Reading a minibinder interface on a Paenibacillus N-acetyltransferase

A leucine sits in a short loop between strands of the target, an N-acetyltransferase from Paenibacillus, with its oily side chain next door to a charged aspartate. We approach this site with a 72-residue helical minibinder. All structures and binding outcomes here are computed, and none has been measured.

Target sequence: MTIPPIASTEIFTVTALSPELAAMLCTWRYDPPFDFYNWSSWEVMLQLGIEFGDEYIRDKQYAAVLDQKGTFVGFAQFFPLLDVTRIGLGLRPDLCGNGLGLPMVKAIVSEALRRSPSDEIDLEVHVWNLRAIRTYEQADFIITDTYPKRTADGLVDVHCMTYTPQPPAEQLNESFNP

Starting binder: DIKKKAIRFARRGSITKKEFISLLKAAENPEEVKIVLKAALIIIGGNNDQKDLDEFWESYKKEDPEEFIKKL

Structure prediction before any mutation:
């Protein structure tokens, strides 16, 4: 008797963020209030060495999320914070609101664990972004802190949410099906 | 615990000079000092490079802690 596999990250692949994909990422534009996700132009990112405009940072910290057809659908950042991997992520603007957030978060968490299996995983989310908070809760994140964060437009309140998964052994326990 | 406090400041992305001095004075060994210094590097520069940490540590060792902090 086999236990059915638990659904995970198979619809998305996390892979290298090539310069070509980075340039495309810089063209993504979100409507307010999500326009804080907008990057500078690729030329500015390269010239000033900002984030993935720096080849070392791009290679070490950033990734592209592709669907099963190889279409560029999102990005991830894996920022190293003293035994914590802080993830950043975003879906392509035209794909938002279509139920793809949860499977993308799961794929990114799996990659974070592969890269740094001993790290805690956390993320930040604006306190007003209730939909994203619910998605992260469904992906086994819990709110562990709340604080102001400095941005280009001033201070905004964010939640820090920490990945707190169910132990894998409990997922093998078949007694819970009535 | 010094490591837990340093991680919390790094997560928040901010630490005051007073808080930083307090953590450095509370650190009881070189490993705790290095953790506090690494947190500061992350907060100030968004940087977790081991080479930059080693340079920061060598500078810290050469000076009175109070004088080192004044240069930040």
């Amino acid at each position: 008797m086999t236990i059915p596999p638990i659904a995970s990250t198979e619809i998305f692949t996390v892979t290298a963020l090539s310069p070509e994909l980075a340039a495309m990422l810089c063209t993504w534009r979100y409507d307010p209030p999500f326009d804080f996700y907008n990057w500078s132009s690729w030329e500015v990112m390269l010239q000033l060495g900002i984030e993935f405009g720096d080849e070392y940072i791009r290679d070490k910290q950033y990734a592209a999320v592709l669907d099963q057809k190889g279409t560029f659908v999102g990005f991830a950042q894996f920022f190293p914070l003293l035994d914590v991997t802080r993830i950043g992520l975003g879906l392509r603007p035209d794909l938002c609101g279509n139920g793809l957030g949860l499977p993308m978060v799961k794929a990114i968490v799996s990659e974070a664990l592969r890269r740094s299996p001993s790290d805690e995983i956390d993320l930040e989310v604006h306190v007003w972004n209730l939909r994203a908070i619910r998605t992260y809760e469904q992906a086994d994140f819990i709110i562990t802190d709340t604080y102001p964060k400095r941005t280009a437009d001033g201070l905004v309140d964010v939640h820090c949410m920490t990945y707190t998964p169910q132990p894998p052994a409990e997922q093998l326990n078949e007694s819970f099906n009535p | 615990d010094i490591k837990k406090k340093a991680i919390r400041f790094a997560r928040r992305g901010s630490i005051t000079k007073k808080e930083f001095i307090s953590l450095l004075k509370a650190a009881e060994n070189p490993e705790e000092v290095k953790i506090v210094l690494k947190a500061a590097l992350i907060i100030i520069g968004g940087n977790n490079d081991q080479k930059d940490l080693d340079e920061f540590w060598e500078s810290y060792k050469k000076e009175d802690p109070e004088e080192f902090i004044k240069k930040l």

Each step makes substitutions in the parent, the best design so far. Substituted residues always belong to the binder.

Step 1. What does I7L/R12F/N48V do? In helix 1, Ile7 rests on target Leu82, while Arg12 pairs with target Asp145, lies against Tyr147 and has a backbone hydrogen bond with Lys149. Loop residue Asn48 hydrogen-bonds to the backbone of target Pro80.

Prediction: The variant ranks far worse and cannot be placed reliably, so the parent stays. Losing the polar contacts of Arg12 and Asn48 is a plausible cause.

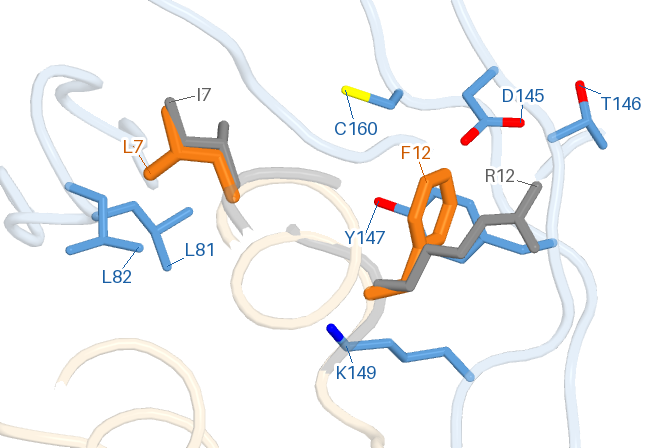
R12F and I7L overlaid on the parent's pose, with old side chains gray, new ones orange and target residues, including Leu82, Asp145 and Tyr147, blue. Each close-up shows one of several predicted models, with close polar atoms joined by dashes; the description keeps to bonds found in a majority of the models.

Step 2. How does R11Y/I35F/G46L fare? Arg11 in helix 1 forms salt bridges with target Glu120 and Asp122, touches Val84 and has backbone hydrogen bonds with Arg86 and Tyr147. Ile35 in helix 3 grazes target Leu82, and loop residue Gly46 grazes Phe79.

Prediction: It ranks far worse, with no dependable binding geometry. Tyrosine cannot replace arginine's charge, which may explain the drop, though added bulk elsewhere could contribute.

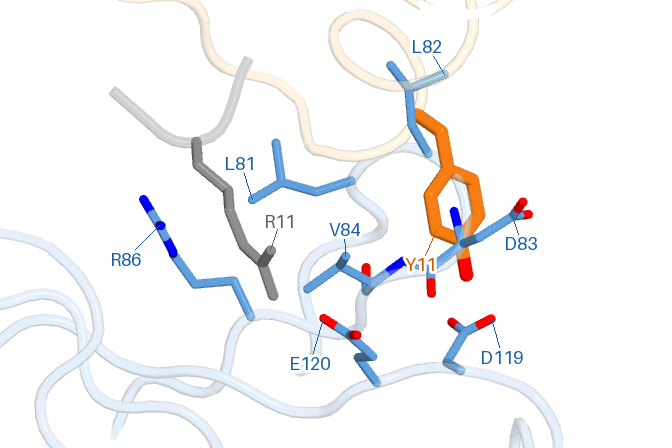
R11Y overlaid on the parent's pose near target Val84, Arg86 and Glu120.

Step 3. What follows from K3R/I7R/I35A? Lys3 in helix 1 pairs with target Asp83, Ile7 leans on target Leu82, and Ile35 just reaches that leucine.

Prediction: This ranks better and becomes the parent. Arg3 keeps the salt bridge. Arg7 also pairs with target Asp83, hydrogen-bonds to the Leu82 backbone and lies against Leu82 and Val84. Ala35 settles against Leu82, while binder Lys38 and Ile42 lose their packing there and Arg12 loses its bond to target Lys149. Arginine's long stem and charged tip probably suit this oily yet acidic loop, although no substitution is tested alone.

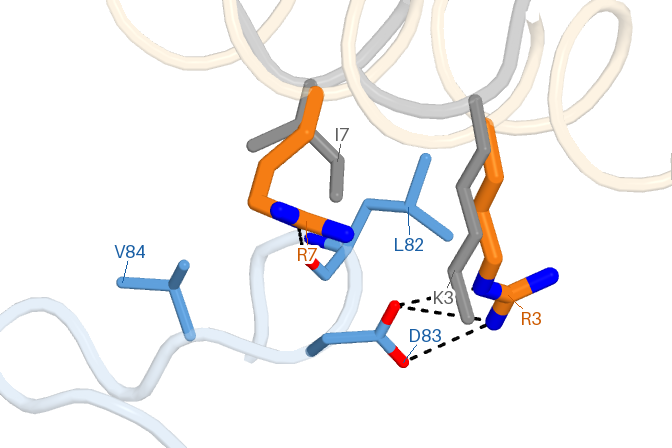
I7R and K3R beside target Leu82, Asp83 and Val84.

Step 4. Where does A10V/R11F/A35Y rank? Ala10 in helix 1 brushes target Leu81, Arg11 bridges target Glu120 and Asp122, and Ala35 meets target Leu82.

Prediction: The set is predicted to be strongly deleterious, and its placement is uncertain. Phenylalanine cannot form salt bridges, and larger residues at 10 and 35 may crowd the target's leucines.

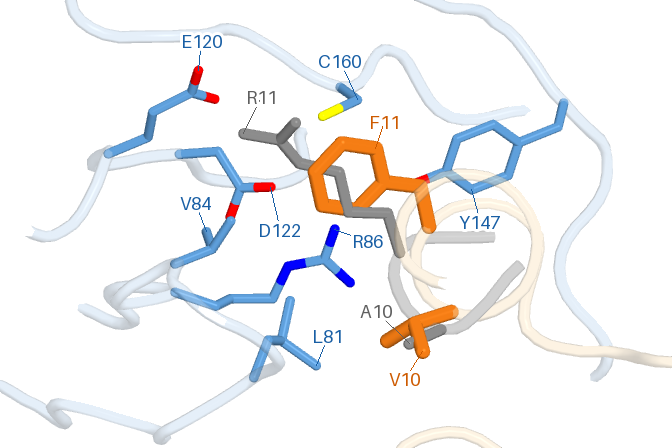
R11F and A10V overlaid on the parent's pose near target Leu81, Glu120 and Asp122.

Step 5. What about R11Y/R12H/G13W? Arg11 pairs with target Glu120 and Asp122, and Arg12 with target Asp145. Gly13, in the following loop, has no lasting contact.

Prediction: It ranks far worse, and no reliable complex emerges. Removing both arginines likely leaves these acidic strand residues without partners.

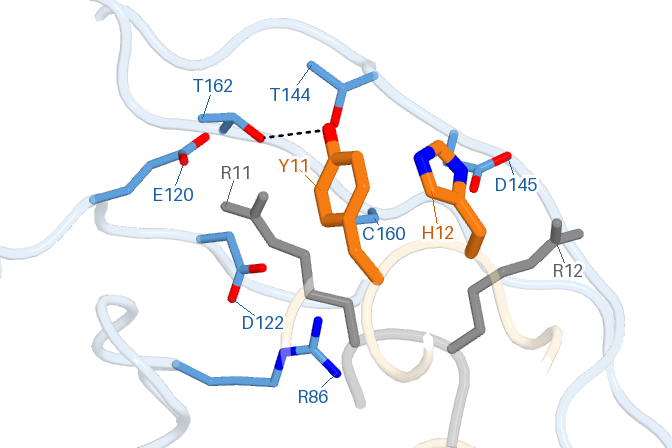
R11Y and R12H with target Glu120, Asp122 and Asp145.

Step 6. How does R12K/A35K/N47D compare? Arg12 contacts target Asp145 and Tyr147, Ala35 sits against target Leu82, and loop residue Asn47 skims target Ile57.

Prediction: The variant ranks far worse, with its position unresolved. Lysine keeps the charge at 12 but lacks arginine's flat tip. That could matter, as could the new charges beside hydrophobic target residues.

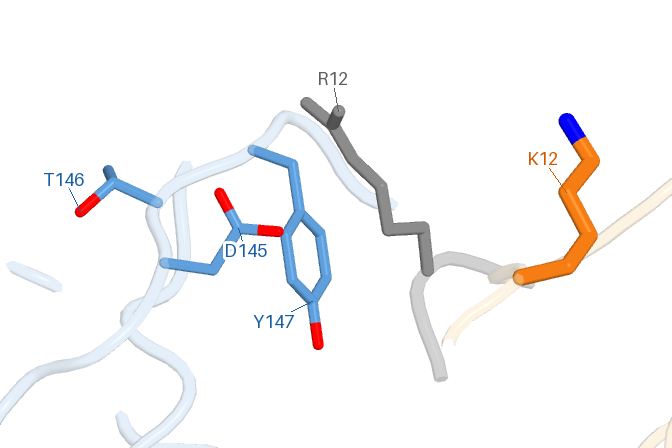
R12K overlaid on the parent's pose near target Asp145 and Tyr147.

Step 7. What is the effect of K18E/D49T/Q50E? Lys18 lies in helix 2, Asp49 in a loop and Gln50 in helix 4, and none touches the target consistently.

Prediction: The combination is predicted to be beneficial and is carried forward. The new residues make no stable target contacts either, so contacts do not explain the gain.

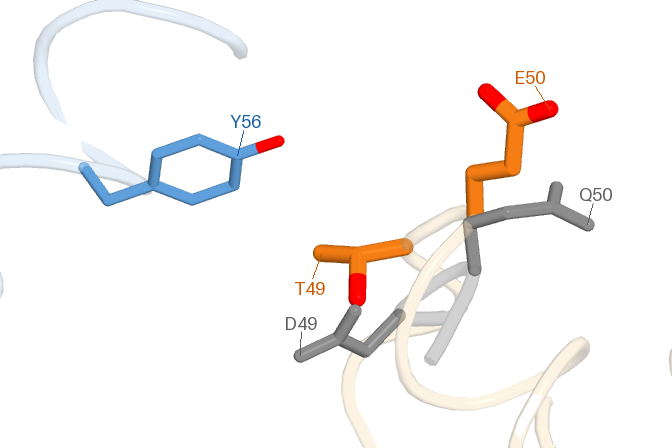
D49T and Q50E with target Tyr56.

Step 8. What happens with R7P/R8K/A35G? Arg7 engages target Leu82, Asp83 and Val84, its helix neighbor Arg8 pairs with target Asp145, and Ala35 touches target Leu82.

Prediction: This ranks far worse and yields no trustworthy pose. Proline and glycine both tend to destabilize helices, so the fold may suffer along with the Arg7 contacts.

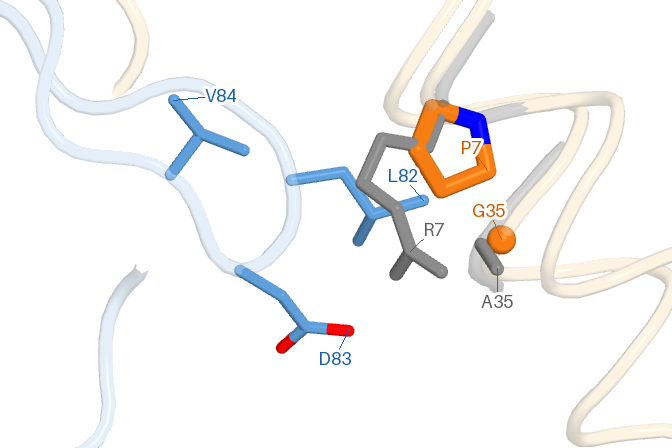
R7P and A35G beside target Leu82, Asp83 and Val84.

Step 9. How does the design respond to R3K/R7Y/R11D? Arg3 and Arg7 both contact target Leu82 and Asp83, while Arg11 pairs with target Glu120 and Asp122.

Prediction: A strongly deleterious effect is expected, and the binding geometry is unclear. Aspartate at 11 would probably repel the acids that arginine attracts, and tyrosine at 7 gives up another positive charge.

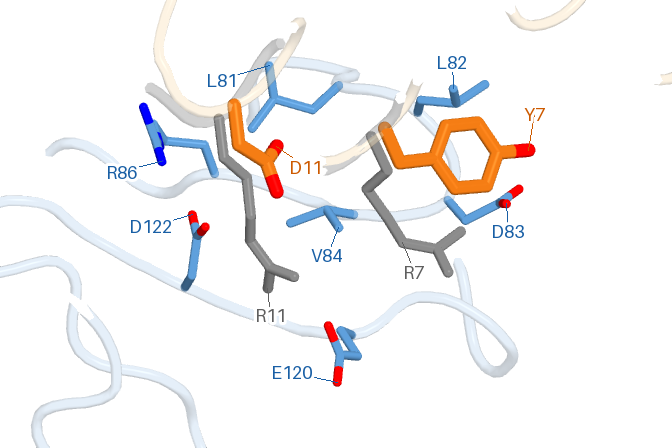
R11D and R7Y overlaid on the parent's pose near target Asp83, Glu120 and Asp122.

Step 10. What comes of A6F/R7L/N48D? Ala6 in helix 1 lightly touches target Leu82, Arg7 spans target Leu82 to Val84, and Asn48 now only grazes target Pro80.

Prediction: The design ranks far worse and has no well-defined placement. Leucine could preserve oily packing but not the bridge to target Asp83. That loss may be responsible, though the other substitutions cannot be excluded.

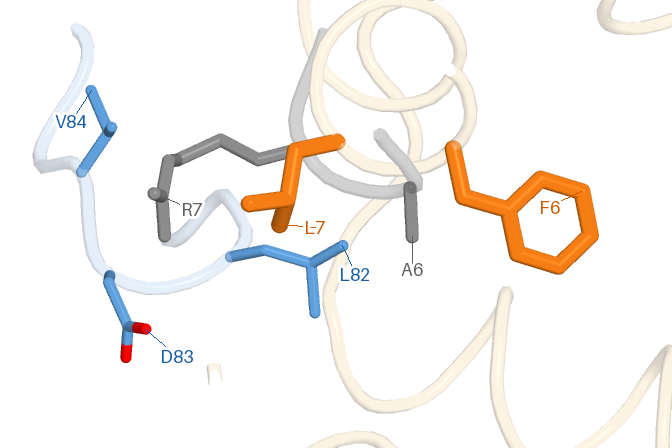
R7L and A6F with target Leu82, Asp83 and Val84.

Step 11. Where does A10K/G13L/T49R land? Ala10 and Gly13 have marginal contact with target Leu81 and Lys149, respectively, and Thr49 has no regular partner.

Prediction: It ranks far worse, leaving the new contacts uncertain. A long, charged lysine may fit poorly by target Leu81, or the binder loop may need glycine's flexibility.

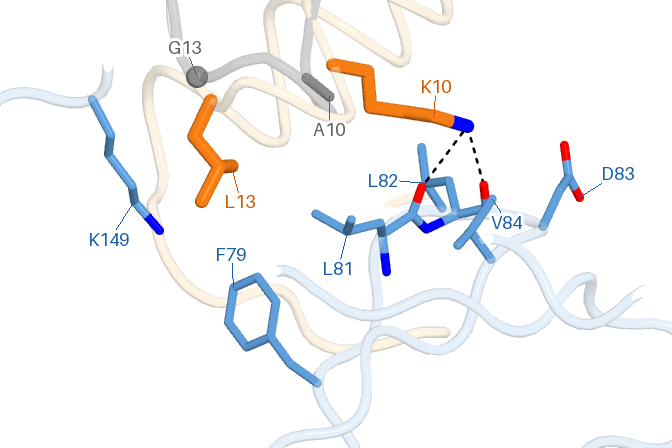
A10K and G13L with target Leu81 and Lys149.

Step 12. What does N47D/N48E/T49G do to the binder loop? Asn47 rests on target Ile57, Asn48 brushes target Pro80, and Thr49 lacks a persistent contact.

Prediction: The variant ranks far worse. Asp47 lies against target Ile57 and Phe79 but close to Glu51, and Glu48 approaches target Asp54. Repulsion between these acids likely outweighs the new packing of binder Glu50 on target Pro80 and binder Lys51 on target Tyr56.

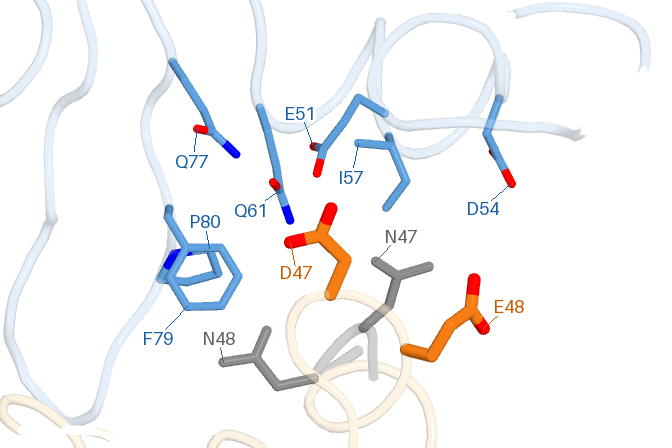
N47D and N48E among target Glu51, Asp54, Ile57 and Phe79.

Step 13. How does A6S/K38R/I42F rank? Ala6 skims target Leu82. In helix 3, Lys38 grazes target Pro80 through Leu82, and Ile42 nestles against target Phe79 and Leu81.

Prediction: These substitutions are predicted to be strongly deleterious, with no reliable pose. A rigid ring at 42 may be too large for the space, but its effect is not isolated.

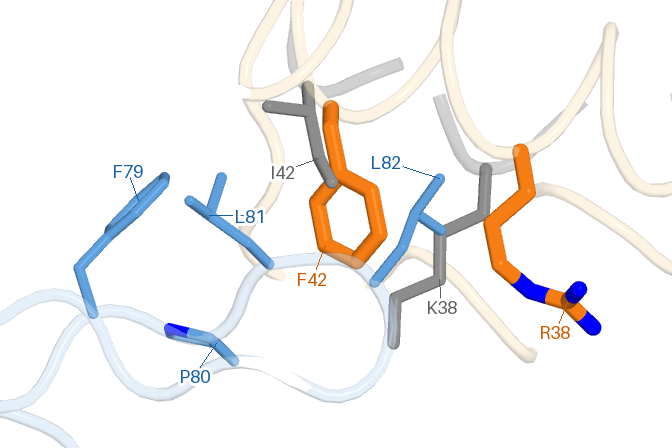
I42F and K38R beside target Phe79, Pro80, Leu81 and Leu82.

Step 14. What results from R8K/I43V/N48P? Arg8 pairs with target Asp145, Ile43 in helix 3 has no sustained target contact, and Asn48 just reaches target Pro80.

Prediction: The variant ranks better and becomes the parent. None of the new residues holds a target contact. Elsewhere, binder Ala10 and Arg11 gain packing on target Leu81, and binder Lys38 hydrogen-bonds to the target Pro80 backbone, while Ala35 and Ile42 ease off target Leu82 and Leu81, respectively. The gain may be indirect, perhaps through a stiffer loop or a small shift in seating.

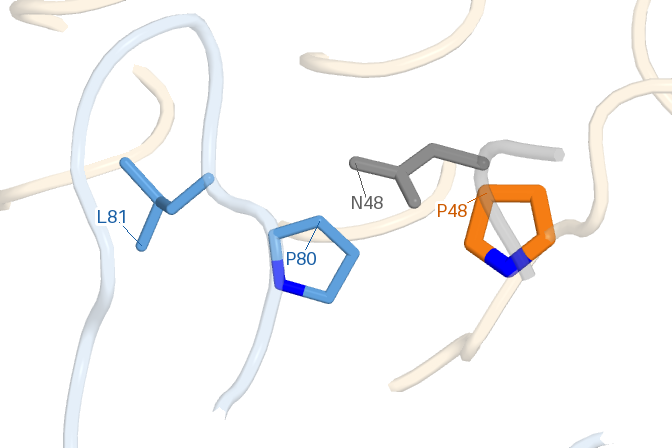
N48P with target Pro80 and Leu81.

Step 15. What does A10S/R11E/A35V bring? Ala10 and Arg11 both touch target Leu81, Arg11 retains its bridges to target Glu120 and Asp122, and Ala35 brushes target Leu82.

Prediction: It ranks far worse and cannot be positioned with confidence. As in step 9, reversing the charge at 11 opposite target acids is the likeliest cause.

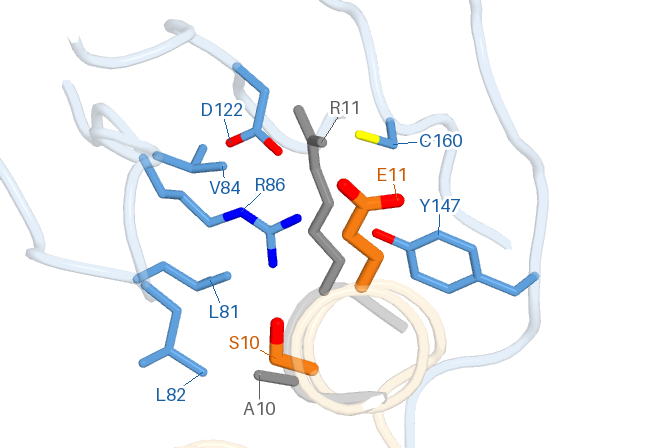
R11E and A10S overlaid on the parent's pose near target Leu81, Arg86 and Asp122.

The best design comes from step 14 and combines K3R/I7R/I35A, K18E/D49T/Q50E and R8K/I43V/N48P. It ranks far better than the start, and its interface is predicted with confidence.

Final binder: DIRKKARKFARRGSITKEEFISLLKAAENPEEVKAVLKAALIVIGGNPTEKDLDEFWESYKKEDPEEFIKKL

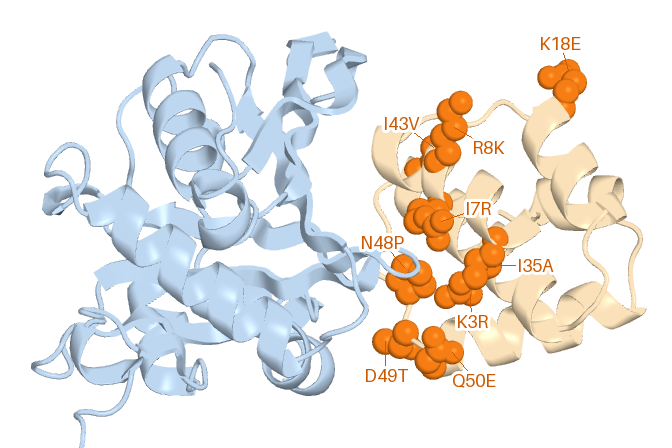
The final complex, with the target pale blue, the binder pale orange and side chains that differ from the start as orange spheres.

What does this target want from a binder? The predictions favor an arginine-rich face on helix 1. Binder Arg3 and Arg7 pair with target Asp83, and Arg7 also covers Leu82 and Val84. Binder Arg11 meets target Glu120 and Asp122, and Arg12 meets Asp145 and Tyr147. Every variant replacing Arg7, Arg11 or Arg12 ranks far worse, although each carries other substitutions too. Position 8 tolerates lysine.

Around that face, the predictions favor small alanines at binder positions 10 and 35 beside the target's leucines, Lys38 reaching the target Pro80 backbone, and aliphatic Ile42 against target Phe79. The binder loop does best with uncharged residues: Asn47 hydrogen-bonds to target Glu51 and Gln61, and Thr49 rests on target Tyr56. The computed rankings argue against acids at 11, 47 and 48, aromatic replacements for the key arginines, extra bulk at 10, 35 and 42, and proline or glycine within the contacting helices.